Substitutions in a nanobody against a DUF370 protein

The target is a DUF370 domain-containing protein from Bacillaceae: MYVHAGEDMMIRSNEIIAILERETVEYSQEIQKFLQHKEDLIINLSNGDFKSLIITQPHIYFSPIASSTLKKRLLDMKDHELMI

The starting binder is a nanobody: QVQLQESGGGLVQAGGSLRLSCAASGRISPPMAMGWYRQAPGKEREFVATIGRFGKAKYADSVKGRFTISRDNAKNTVYLQMNSLKPEDTAVYYCAATNAITARARRSPELFDYWGQGTQVTVSS

Predicted complex (target, then binder):
Amino acid sequence: MYVHAGEDMMIRSNEIIAILERETVEYSQEIQKFLQHKEDLIINLSNGDFKSLIITQPHIYFSPIASSTLKKRLLDMKDHELMI
Amino acid sequence: QVQLQESGGGLVQAGGSLRLSCAASGRISPPMAMGWYRQAPGKEREFVATIGRFGKAKYADSVKGRFTISRDNAKNTVYLQMNSLKPEDTAVYYCAATNAITARARRSPELFDYWGQGTQVTVSS
């Protein structure tokens, strides 16, 4: 199952480790140090301001889609999978 | 729209130091990458240093250990501290910025969307 993360990028849902909102990224020194360490693995899908951060292995995606929207898409996918 | 304004260039004797600044204005979010390129007369523009939004820096081999790039995201400003300057450092220094970054290449000038007008650095013998 794939979730649309912005532009034409589809991310396999089982590869998603975490989805963070922009505010968490902007105000957490721990997250900023983590991102500095991984900065070469960041893929920016936003032409303007990003709204969320999608952590996978090995890449980290900056998405123009709100974290709440992405999380809802993942919950809808899990509900569909459980019903099948 | 991002607009870039360089400052801090000038004339300095070999062995001296200069600090360049470049302020980004227009959009509020810090650019995903900022950097410095330079162009000497009769040469192509060459990479000097880049720094990511989260502080990861990369340098050209010719400036490693002498130059330090840093940024202040609250001011949307990038700095280049240039120490132990040599006559071959003489060039116009250009600030560059982009919001579009891939995992691979922050050295290529084609990846930068915004450029400053340049500031002259002259290192005399």
């Amino acid at each position: 199952m794939y979730v649309h993360a912005g532009e034409d990028m589809m991310i396999r849902s089982n590869e998603i480790i975490a989805i963070l909102e922009r505010e968490t990224v902007e105000y957490s020194q721990e997250i900023q140090k983590f991102l500095q360490h991984k900065e070469d693995l960041i893929i920016n899908l936003s032409n303007g301001d990003f709204k969320s951060l999608i952590i996978t292995q090995p890449h980290i995606y900056f998405s123009p889609i709100a974290s709440s929207t992405l999380k809802k898409r993942l919950l809808d996918m899990k509900d569909h999978e459980l019903m099948i | 729209q991002v607009q870039l304004q360089e400052s801090g260039g000038g004339l300095v004797q070999a062995g001296g130091s200069l600090r360049l600044s470049c302020a980004a204005s227009g959009r509020i979010s810090p650019p995903m990458a900022m950097g410095w390129y330079r162009q000497a007369p009769g040469k192509e523009r060459e990479f000097v240093a880049t720094i990511g939004r989260f502080g990861k820096a990369k340098y050209a081999d010719s400036v490693k250990g002498r130059f330090t790039i840093s940024r202040d995201n609250a001011k949307n400003t990038v700095y280049l501290q240039m120490n132990s300057l040599k006559p071959e450092d003489t060039a116009v220094y250009y600030c560059a910025a982009t919001n579009a970054i891939t995992a691979r290449a922050r050295r290529s000038p084609e990846l930068f969307d915004y450029w400053g007008q340049g500031t002259q650095v002259t290192v005399s013998s």

The site on the target combines helical residues (Q32, L35, Q36, E39, D40), strand residues (I42, N44, F62) and a loop around S46 to F50. At the start, the binder's CDR2 lays F54 against a largely hydrophobic patch and forms backbone hydrogen bonds with target E39, while CDR1 reaches target D49 and F62, and CDR3 meets target N44. Numbering is sequential along each chain, not by an antibody scheme.

Every structure and binding effect described here is computed rather than measured. Each design is made from, and compared with, the best one so far, called the reference.

The first design carries G55T in CDR2, where the glycine backbone hydrogen-bonds to target E39. The binder bearing G55T is predicted to underperform the reference. It has no reliable pose to inspect, but a branched side chain may restrict a turn that glycine makes easily.

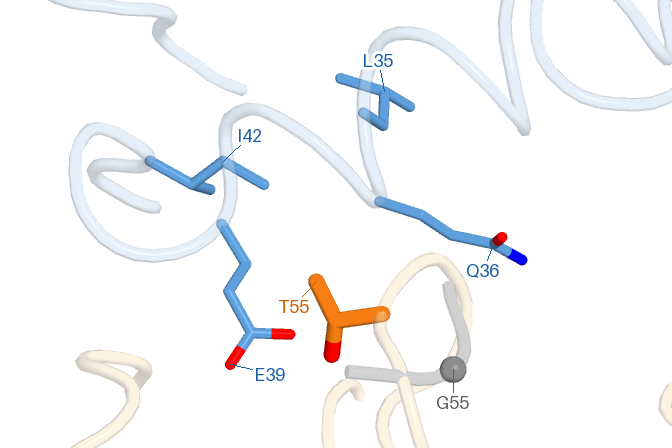
G55T near target L35, Q36, E39 and I42, with the old residue in gray, the new one in orange and the target's residues in blue. Each close-up shows one of several predicted models, with close polar atoms joined by dashes; the text goes by what most predictions agree on, which may be fewer bonds.

The next design pairs R53F in CDR2 with I101V in CDR3. Both old residues hydrogen-bond through their backbones, R53 to target E39 and I101 to target N44. In the prediction, this variant looks like a better binder, and it becomes the reference. F53 keeps its backbone bond, while V101 trades its own for packing against target I42. CDR1 also changes: R27 forms a salt bridge with target D49, P30 meets target F50, P31 meets target I42, and M32 leaves target F62. The added nonpolar contact may help, though this design cannot separate the two substitutions.

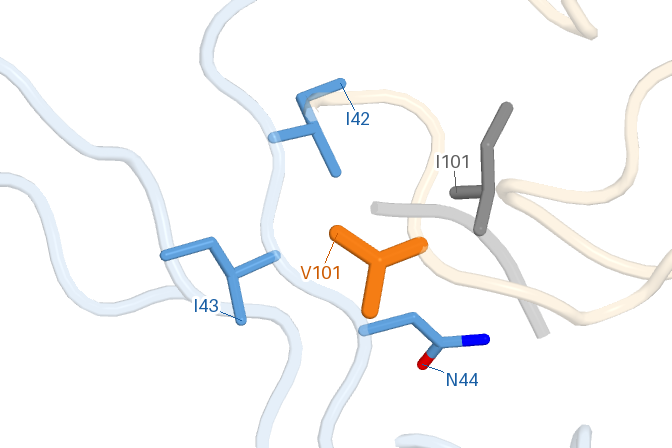
I101V beside target I42, I43 and N44.

F54L and K56T both alter CDR2. F54 lies against target Q32, L35, Q36, E39, I42 and F62, and K56 bonds to target E39 and forms a salt bridge with target D40. This binder is predicted to stick far worse than the reference, and its placement is uncertain. Leucine may be too small to cover the patch, or the lysine may be missed.

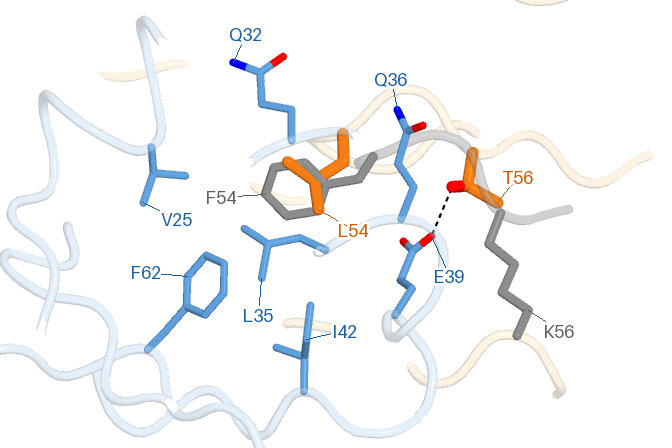
F54L and K56T with target residues including L35, Q36, E39, I42 and F62.

P30L changes a CDR1 proline resting on target F50, and G52Y changes a CDR2 glycine that only grazes target E39. Against the reference, the double variant loses heavily on predicted affinity. No dependable pose emerges. Losing proline's rigidity or crowding the glycine's position could each distort a loop.

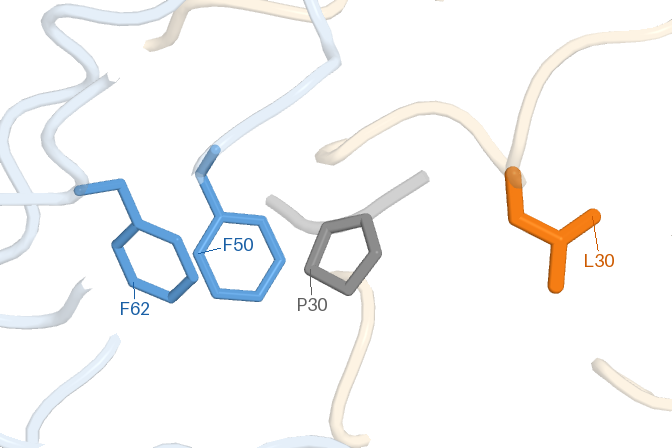
P30L, laid onto the earlier design's pose, near target F50 and F62.

G55I returns to the glycine whose backbone bonds to target E39. The binder bearing it underperforms the reference by a wide computed margin, with no trustworthy pose. Isoleucine, like threonine, branches close to the backbone, which suggests that this turn has little tolerance for such bulk.

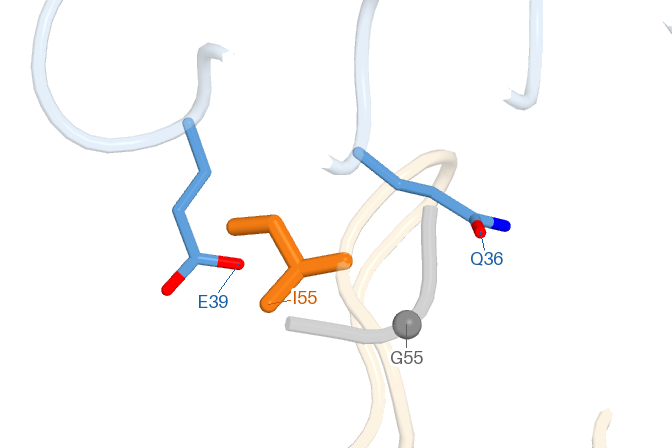
G55I beside target Q36 and E39.

G52N and F54E put polar side chains on the glycine bordering target E39 and in place of the ring covering target L35, I42 and F62. The modelled variant looks like a much worse binder than the reference and cannot be placed with confidence. Burying a carboxylate on a greasy patch beside acidic target E39 should be costly, although G52N may contribute.

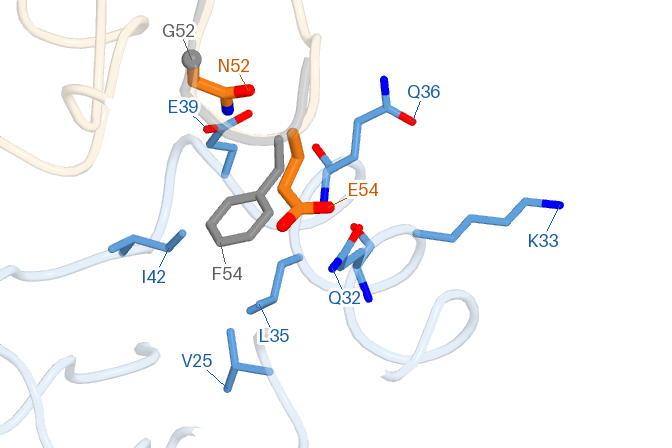
F54E and G52N, laid onto the earlier design's pose, near target Q32, L35, Q36, E39 and I42.

P31N replaces the CDR1 proline that sits against target I42, N44 and F62. This binder is expected to stick far worse than the reference. Its contacts are unresolved, but asparagine probably offers neither the nonpolar surface nor the backbone restraint of proline.

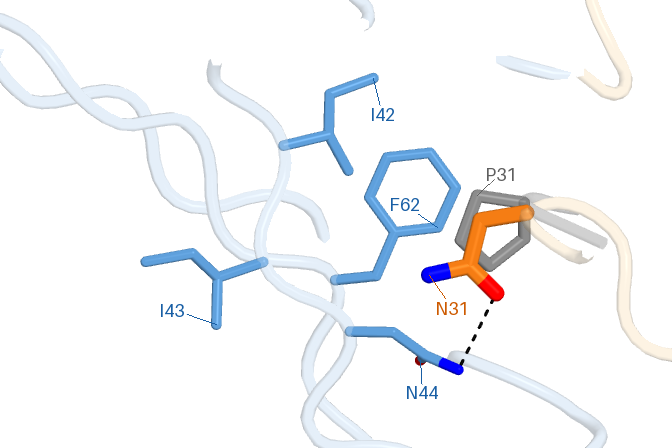
P31N beside target I42, I43, N44 and F62.

G52E and G55D change both CDR2 glycines next to target E39, the first brushing it and the second bonding to it. The variant loses badly to the reference on predicted affinity and has no convincing pose. The new acids may repel target E39, besides straining the loop.

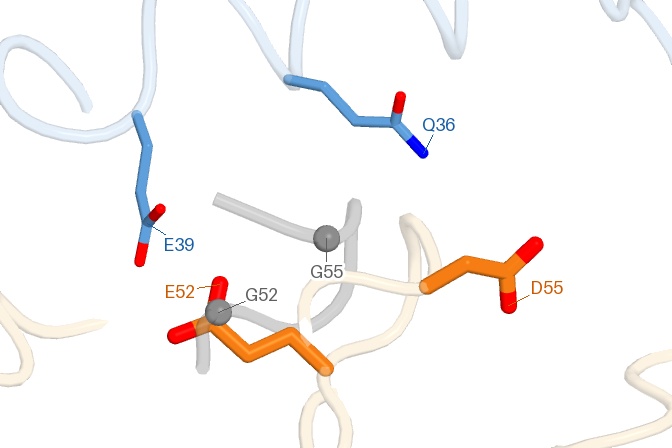
G55D and G52E near target Q36 and E39.

K56T now appears alone. The lysine lies against target E39 and D40, with a backbone bond to the former and a salt bridge to the latter. The binder bearing K56T is predicted to outperform the reference and replaces it. Threonine gives up target D40 but keeps the E39 contacts, adding hydrogen bonds to target E39 and the backbone of target Q36. Binder S29 also settles against target G48, while binder R27 loses its salt bridge. A short hydroxyl side chain seems to suit this helix better than a long, charged one. The earlier loss with F54L and K56T therefore probably comes from F54L.

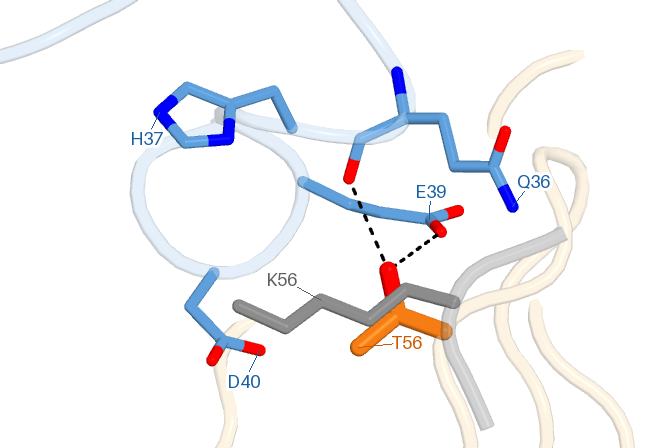
K56T with target Q36, H37, E39 and D40.

P31F puts an aromatic ring where proline contacts target I42, N44 and F62. By computation, the variant looks like a far worse binder than the reference, with no reliable placement. Since asparagine also fares poorly, proline's compact shape and stiffness likely matter more than hydrophobicity alone.

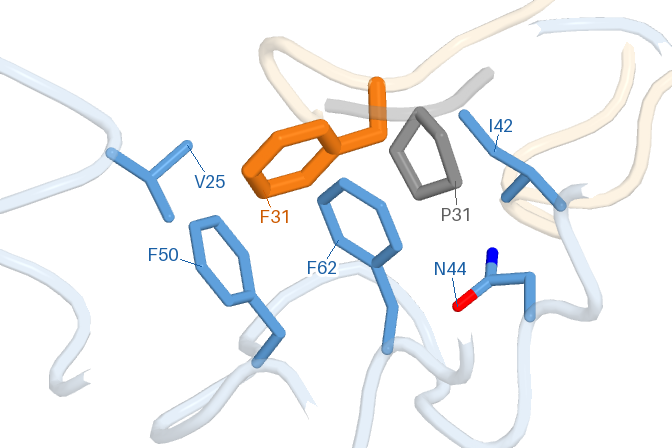
P31F, laid onto the earlier design's pose, near target I42, N44, F50 and F62.

I28T in CDR1 comes with A103G in CDR3. I28 has no lasting contact with the target, and A103 only skims target D40. This binder is predicted to stick much less well than the reference, and its pose is uncertain. The old contacts do not explain the loss.

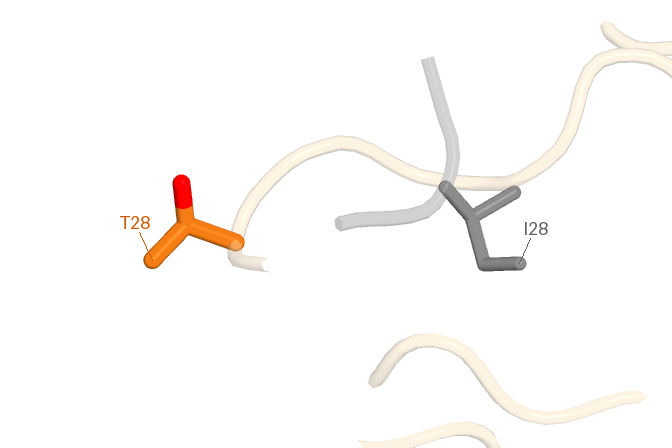
I28T, laid onto the earlier design's pose, with no target residue close enough to draw.

F53R restores the starting arginine at a position whose backbone bonds to target E39. Against the reference, the variant loses a great deal of predicted affinity. The bond survives and binder M32 returns to target F62, but binder S29 and P30 stop packing against target G48 and F50. Relief of a like-charge approach between binder R27 and target R22 does not compensate. This reversal isolates F53 as valuable, perhaps because it helps seat CDR1 against the target's loop.

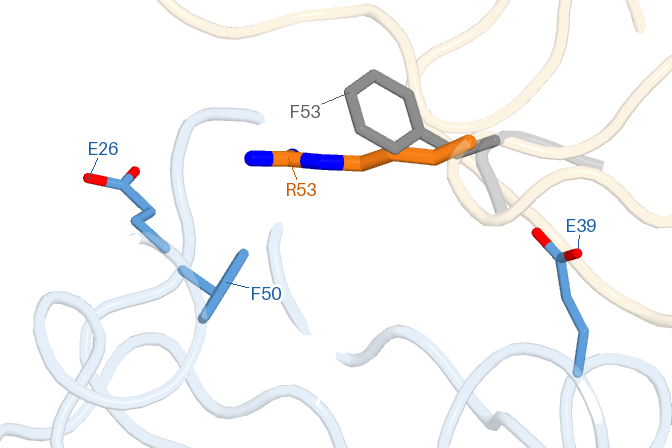
F53R with target E26, E39 and F50.

I28T is next tested alone, at the CDR1 position that makes no steady contact. The binder bearing it falls far short of the reference in the prediction, again without a dependable pose. I28T is thus damaging without A103G, possibly because isoleucine supports the loop from within.

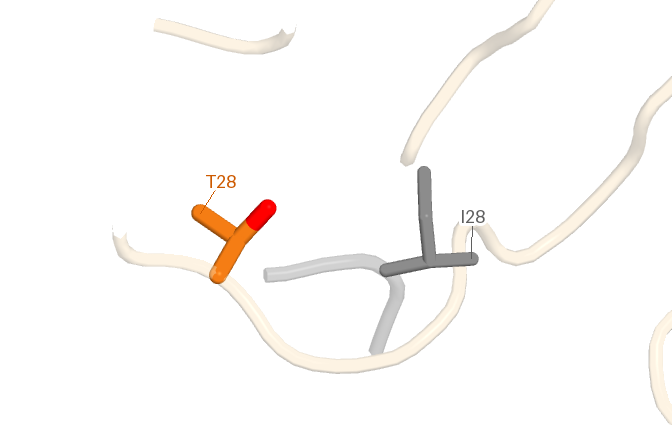
I28T, laid onto the earlier design's pose, with no target residue in drawing range.

F112M changes a CDR3 residue that has no consistent contact with the target. The variant looks like a better binder in the prediction and becomes the reference. M112 makes no consistent contact either, though binder R27 is no longer close to the likewise positive target R22. An indirect effect is plausible, but the contacts offer no firm explanation.

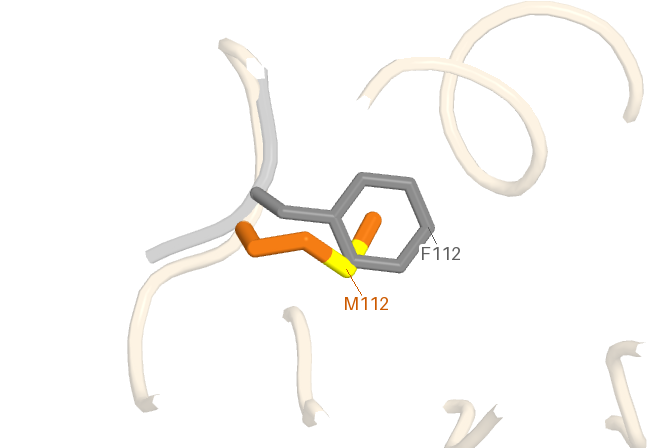
F112M, with no target residue close enough to draw.

N99D alters a CDR3 asparagine that bonds to target N44 through both backbone and side chain and rests on target N47. This binder is predicted to stick worse than the reference. D99 keeps only the backbone bond, and binder R27 again approaches target R22. The amide probably matters because it can donate a hydrogen bond, which a carboxylate cannot.

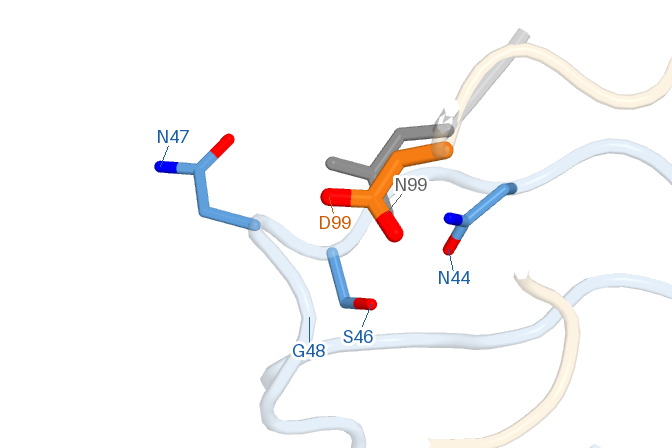
N99D beside target N44, S46, N47 and G48.

A33N enlarges a CDR1 alanine with no stable target contact. The variant loses heavily to the reference on computed affinity. N33 just reaches target E39 and binder V101 gains contact with target I43, but binder S29 loses its packing against target G48 and binder N99 its side-chain bond to target N44. The larger residue may nudge neighboring loops out of place.

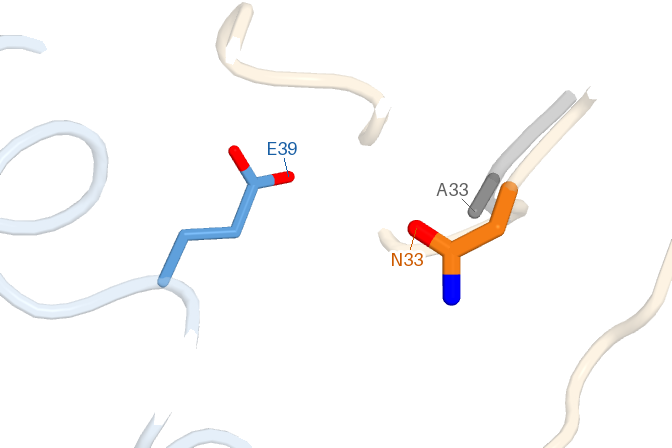
A33N near target E39.

P31F is tried again, now with M112 present, at the proline lying against target I42, N44 and F62. The binder is predicted to underperform the reference severely and has no reliable pose, consistent with a space that suits proline but not a large ring.

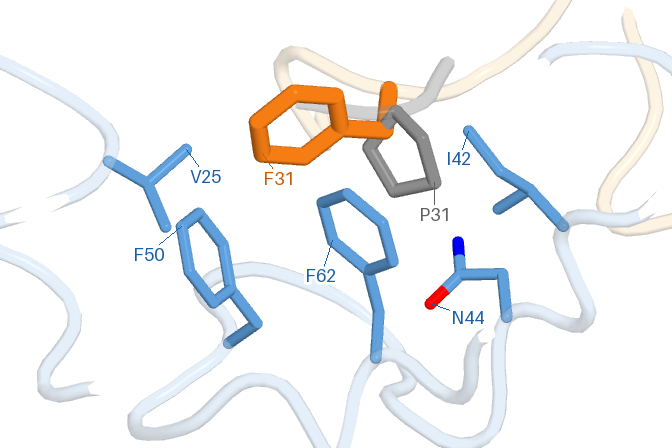
P31F with target V25, I42, N44, F50 and F62.

The best design carries R53F, K56T, I101V and F112M. It is predicted to bind far better than the start, with moderate confidence in its modelled interface. Its sequence is: QVQLQESGGGLVQAGGSLRLSCAASGRISPPMAMGWYRQAPGKEREFVATIGFFGTAKYADSVKGRFTISRDNAKNTVYLQMNSLKPEDTAVYYCAATNAVTARARRSPELMDYWGQGTQVTVSS

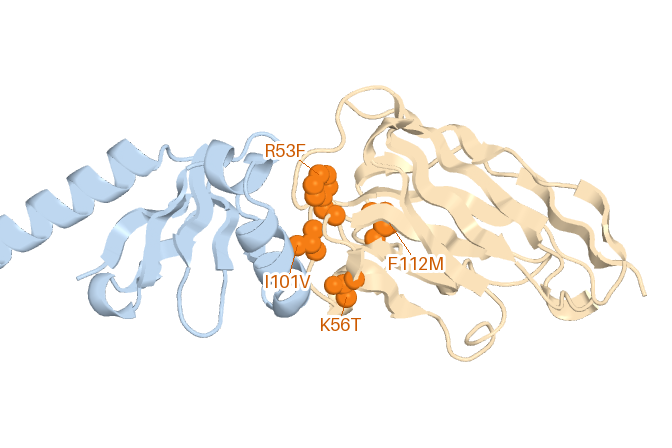
The whole complex, with the target in pale blue, the binder in pale orange and the side chains that differ from the start as orange spheres.

The predictions favor a binder whose CDR2 spreads the F54 ring over target L35, I42 and F62 and holds target E39 through backbone hydrogen bonds. In that loop they prefer phenylalanine to arginine at 53, glycine at 55 and a short, hydrogen-bonding threonine at 56. In CDR1, compact prolines at 30 and 31 cover target F50, I42 and F62. In CDR3, a neutral amide at 99 suits target N44, and V101 rests on target I42, though its own benefit is untested. Binder K58 and R106, never varied, form salt bridges with target D40.

The predictions disfavor branched residues at binder position 55, replacing P31, and an acid at 99. Designs that shrink F54, enlarge G52 or bring acids near target E39 also fare poorly, although these changes appear only in pairs. Positions without steady contacts count too: the predictions favor keeping binder I28 and A33, and placing methionine at 112.